# Redesigning a minibinder for a bacterial ferredoxin-type protein

The target was a bacterial 2Fe-2S ferredoxin-type domain-containing protein.

Target sequence: MLILKQFNLENIKITFKVDGIETSVVGEKDKTVLDSAIDNDIDAPYSCRGGACATCIGKIKNGKVELEQNYILTDSELEDGLILTCQAYPKSENIYIDIDDV

Starting binder sequence: DVFEDFMRKSRKLTKKLKKKLRKRDGSNVIAEVEFEPEFDKKHGIDVLMTFLNVYIIDKKGNFREYNFELMFDPKRKKRDEKIFKIMIKEVLQ

The predicted pose of the binder on its target:
């Protein structure tokens, strides 16, 4: 019997630390991490004014994301794990994002 | 109070940004930070909408523009002060 382990990104768990509280949700590969937080009533900060918003910045401490756009973060800040949660899509099965300590 | 402290720090950083940009290559620079108090109905608190606007015309006439916004939350002062500094660093880069 041939067992093929499929490495599709379909079992995504995103843990958010917001205001000292850790909450885990099911993520989706085609949904931003911010939208996953909002859809699950996690109080992640954002501004809906348009333009280049910095309010949604978070820090990834485990896992990987890919940013659709980045107008704000330097290469050094990206290396330190800073992300734009409103632009970030999951690229690993387990993701931990700290909103408090960026 | 915490809002006045944030506004003072942000204005100081914005003035320093303007001076650095002018010194770097002699550009004409407008750098302004603006604040709008708002009541955040979701959390029942006042927040400070913060806007950093920078306009740069270099000696060759090339134009660059930055318009960044940040919702400053007094409960997240340390976080949001760091984020304003990130906005400043992006303009300097």
């Amino acid at each position: 019997m041939l067992i093929l382990k499929q490495f599709n990104l379909e079992n995504i768990k995103i843990t958010f630390k917001v205001d000292g509280i850790e909450t885990s949700v099911v993520g989706e590969k085609d949904k931003t991490v911010l939208d996953s937080a909002i859809d699950n009533d996690i109080d992640a900060p954002y501004s809906c004014r348009g333009g280049a918003c910095a309010t949604c910045i978070g820090k990834i401490k485990n896992g990987k994301v890919e940013l659709e756009q980045n107008y704000i973060l330097t290469d050094s800040e990206l290396e330190d794990g800073l992300i734009l949660t409103c632009q970030a899509y999951p690229k690993s099965e387990n993701i931990y994002i700290d909103i408090d300590d960026v | 109070d915490v809002f006045e402290d944030f506004m003072r720090k942000s204005r100081k950083l914005t003035k320093k940004l303007k001076k650095k940009l002018r010194k770097r290559d002699g550009s004409n620079v407008i750098a302004e930070v603006e604040f709008e108090p708002e009541f955040d109905k979701k959390h029942g608190i006042d927040v400070l909408m913060t806007f950093l606007n920078v306009y740069i015309i270099d000696k060759k006439g090339n134009f660059r523009e930055y318009n960044f916004e940040l919702m400053f939350d007094p409960k997240r002062k340390k976080r949001d002060e760091k984020i304003f500094k990130i906005m400043i660093k992006e303009v300097l880069q």

All structures and binding effects described here came from computer predictions, not laboratory measurements.

## Round 1: M to I at position 7, M to Y at position 49

With these two methionines replaced, the binder ranked better, and both substitutions were kept. Position 7, in its first helix, had no lasting target contact either way. On its second strand, M49 had rested against target R49, whereas Y49 only grazed target S47. These contacts did not explain the gain.

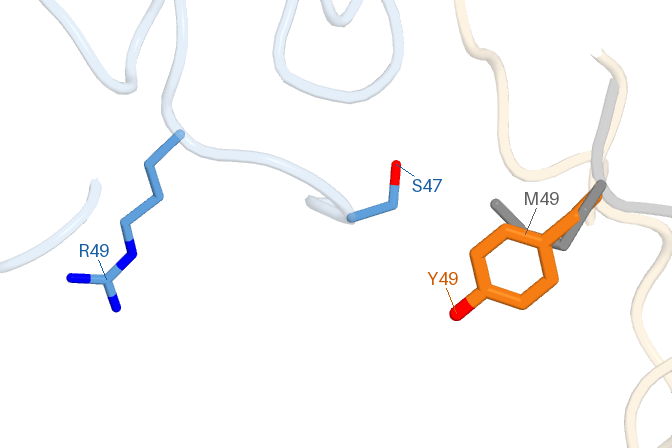
M to Y at position 49, with the old side chain in gray, the new one in orange and target S47 and R49 in blue. Only one of the repeated predictions is pictured each time, with dashes for its possible hydrogen bonds; a bond that most other predictions lack is treated as absent in the text.

## Round 2: R to G at position 76

Glycine in this binder loop made the modelled interaction far weaker. R76 had formed salt bridges with target D19 and D43, hydrogen-bonded to the D43 backbone and leaned on P45. The variant could not be placed reliably, plausibly because glycine offers neither charge nor reach.

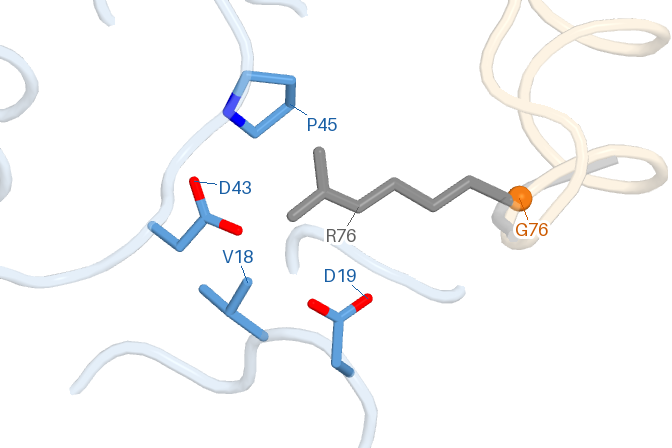
R to G at position 76, overlaid on the earlier pose near target D19, D43 and P45.

## Round 3: R to H at position 76

Histidine at the same spot came out behind the best design so far in the prediction. It hydrogen-bonded to target D19 but lost the salt bridges, and contacts shifted elsewhere. Shorter and usually neutral, histidine probably made only a partial stand-in for arginine.

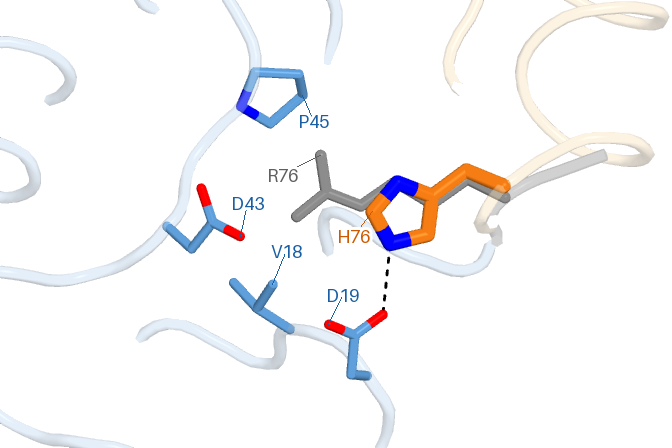
R to H at position 76, beside target D19, D43 and P45.

## Round 4: R to Y at position 79

Tyrosine here, in the binder's second helix, ranked far worse and left the binding pose uncertain. R79 had touched target P45 and I99 while hydrogen-bonding to the backbone of T55, I57 and I99. Arginine can donate to several backbone oxygens at once, which tyrosine's hydroxyl presumably could not imitate.

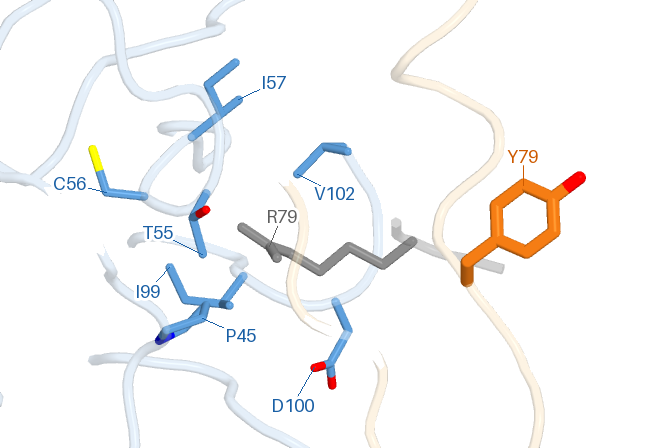
R to Y at position 79, overlaid on the earlier pose near target T55, I57 and I99.

## Round 5: M to H at position 71, M to W at position 87

This pair fell far behind in the prediction. On the binder's third strand, H71 lost methionine's packing and backbone hydrogen bond with target T55. In the second helix, W87 traded contact with target A54 and I72 for a hydrogen bond to the C53 backbone. Rigid rings may have fitted less well than flexible methionines, though neither substitution was tested alone.

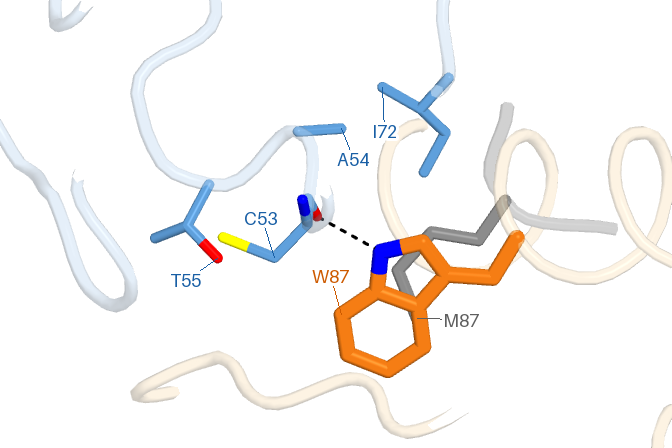
M to W at position 87, with target C53, A54 and I72.

## Round 6: E to Y at position 69, I to V at position 83

Together, these substitutions left the ranking about the same and were not kept. On the binder's third strand, Y69 spread across the target loop from S47 to C53 and retained the backbone pairing with A54. In the second helix, V83 still touched target A54 but lost I57. A gain and a loss may have cancelled.

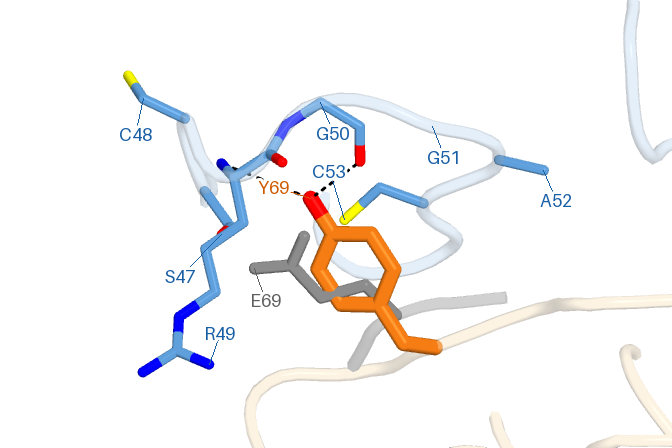
E to Y at position 69, against the target loop from S47 to C53.

## Round 7: H to R at position 43

Arginine at this binder loop position strengthened the modelled interaction and joined the best design so far. Histidine had touched and hydrogen-bonded to target D43, whereas arginine formed a salt bridge with it. A dependable positive charge likely suited the acidic partner better.

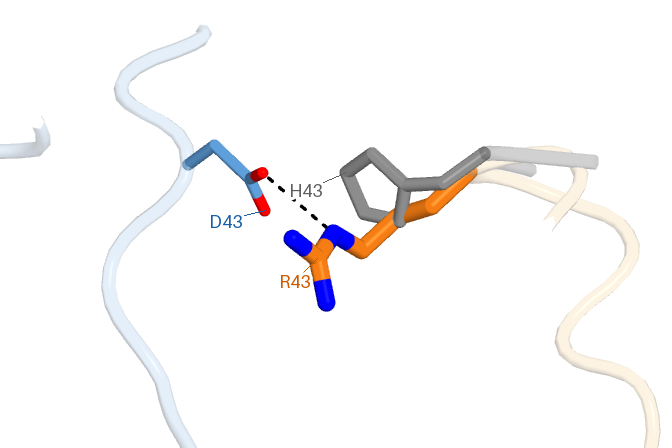
H to R at binder position 43, next to target D43.

## Round 8: R to H at position 79

With histidine at 79, the design ranked far worse and had no trustworthy pose. Like tyrosine, histidine probably could not reproduce arginine's hydrogen bonds to the target backbone at T55, I57 and I99.

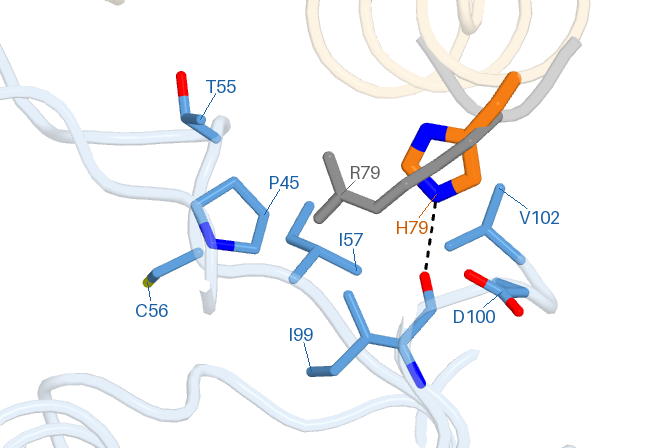
R to H at position 79, with target T55, I57 and I99.

## Round 9: K to I at position 82, Q to V at position 93

The modelled interaction became much weaker with these two hydrophobic replacements. K82, in the binder's second helix, had made a salt bridge with target D101 and touched V102, while the binder's terminal Q93 lay against target T74. No reliable pose emerged. Losing the charge pair was one possible cause, but the two effects could not be separated.

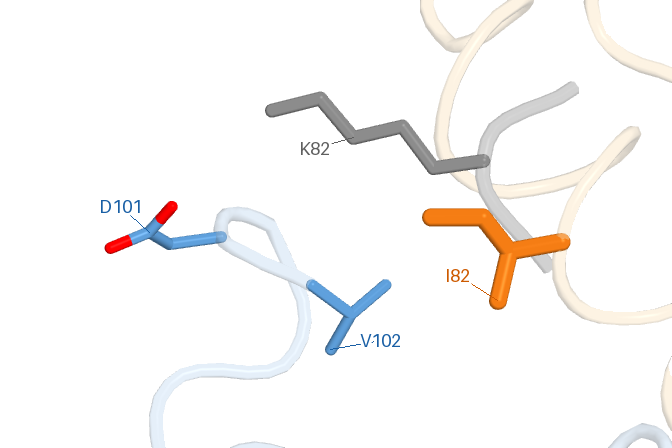
K to I at position 82, near target D101 and V102.

## Round 10: E to I at position 69, Q to S at position 93

This variant came out roughly level in the prediction and was set aside. Binder I69 lost the hydrogen bond to target S47 but preserved backbone pairing with A52 and A54, while binder S93 only brushed target T74. Alongside round 6, this suggested that the backbone at 69 mattered more than its side chain.

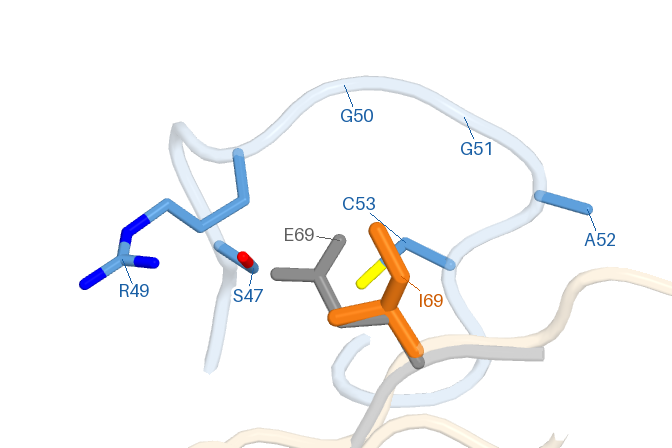
E to I at position 69, with target S47, R49 and A52.

## Round 11: I to V at position 88

Trimming this second-helix residue to valine hardly moved the ranking, so isoleucine stayed. Neither side chain had a persistent contact with the target, which fitted the neutral result.

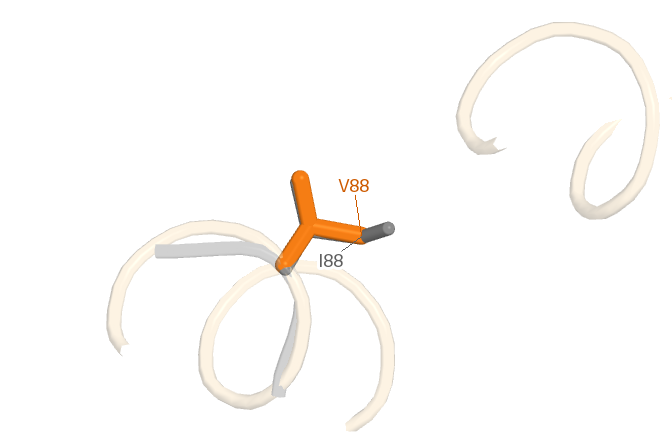
I to V at position 88, with no target residue near enough to show.

## Round 12: I to V at position 83, I to L at position 86

Replacing both isoleucines in the binder's second helix weakened the modelled interaction. V83 kept target A54 but lost I57 and V102, and binder L86 kept target L82 but lost I57 and E77. Thinner packing was the likely cause. Since V83 had also appeared in a neutral pair, the loss might have reflected L86 or the combination.

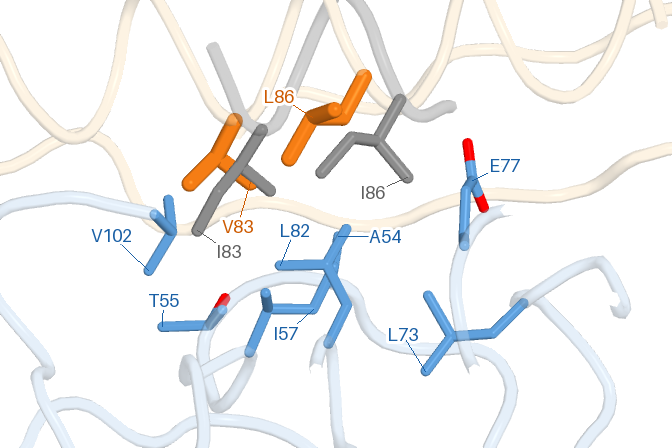
I to V at position 83 and I to L at position 86, with target A54, I57, E77, L82 and V102.

## Round 13: R to K at position 8

Lysine ranked about the same as arginine and was not adopted. The swap preserved the charge at a first-helix position where neither residue consistently reached the target.

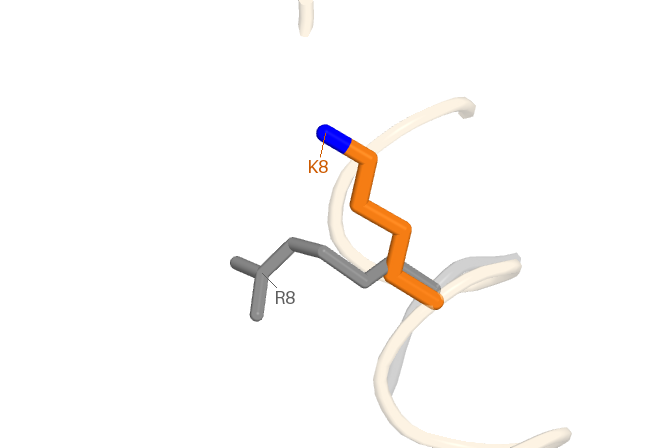
R to K at position 8, with no target residue close enough to draw.

## Round 14: T to V at position 50, E to N at position 90

The modelled interaction was essentially unchanged by this pair, and neither was retained. Position 50, on the binder's second strand, made no stable contact before or after. In the second helix, N90 stayed against target I72 and added a hydrogen bond to its backbone, without evident benefit.

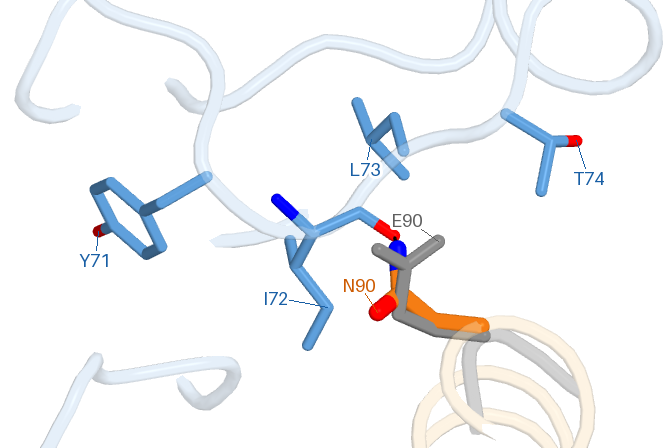
E to N at position 90, beside target Y71 through T74.

## Round 15: R to E at position 11, E to A at position 90

This combination came out ahead in the prediction and became the best design so far. Position 11, in the first helix, did not steadily engage the target in either form. Binder A90 still touched target I72, while binder I86 gained contact with target I72 and binder E69 with target S47. Alanine favors helices and may have suited its hydrophobic neighbor better than glutamate, but neither substitution could be credited alone.

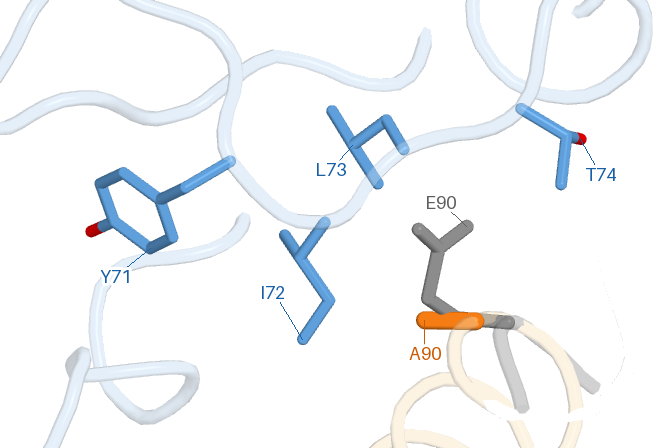
E to A at position 90, beside target Y71 through T74.

## Round 16: F to A at position 68, R to K at position 76

These substitutions together ranked far worse. On the binder's third strand, F68 had covered target A52 and I72, but alanine merely skimmed A52. Binder K76 kept the salt bridge to target D19 while losing D43 and P45. Both losses could have contributed, and positive charge alone did not preserve arginine's contacts.

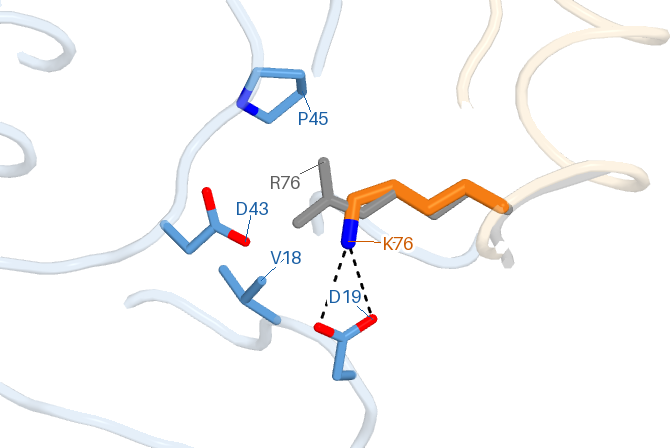
R to K at position 76, with target D19, D43 and P45.

## Round 17: Y to R at position 49, R to N at position 79

The prediction put this pair far behind. Binder Y49 had by now settled against target S47 and R49, and its replacement brought a positive charge close to that target arginine. Binder N79 hydrogen-bonded to the target backbone at I99 and V102 but lost T55 and I57, while binder R76 lost its salt bridge to target D19. Repulsion and disrupted hydrogen bonding were both plausible causes.

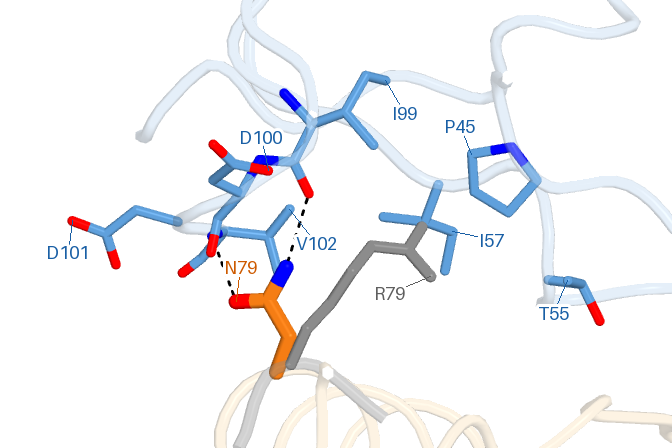
R to N at position 79, with target T55, I57, I99 and V102.

## The final design and what the predictions favored

The best design overall came from round 15. It carried M to I at position 7, R to E at position 11, H to R at position 43, M to Y at position 49 and E to A at position 90. It ranked far better than the start, with a confidently predicted interface.

Final binder sequence: DVFEDFIRKSEKLTKKLKKKLRKRDGSNVIAEVEFEPEFDKKRGIDVLYTFLNVYIIDKKGNFREYNFELMFDPKRKKRDEKIFKIMIKAVLQ

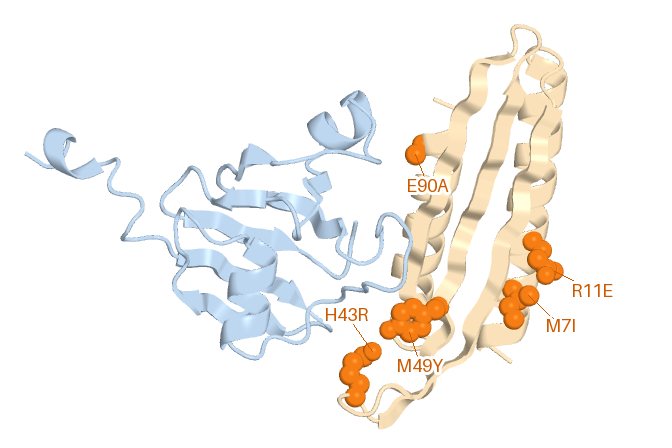
The final complex, with the target in pale blue, the binder in pale orange and side chains that differ from the start as orange spheres.

Above all, the predictions favored arginines on the binder: R76 spanning target D19 and D43, R43 also pairing with target D43, and R79 bonding to the target backbone. Every variant that replaced R76 or R79 ranked lower.

They also favored a binder strand paired with the target backbone at A52 and A54, apparently tolerating varied side chains at binder position 69. Hydrophobic binder residues F68, M71, I83, I86 and M87 covered the target surface around A54, T55, I57 and I72. The best design also had tyrosine at 49, lysine at 82 and a small alanine at 90, though evidence for all these positions came from paired substitutions.

The changes to avoid, by these predictions, were replacing the anchoring arginines, thinning the hydrophobic face or putting rings in place of its methionines and, more tentatively, removing the charge at binder position 82 or setting a positive charge beside target R49.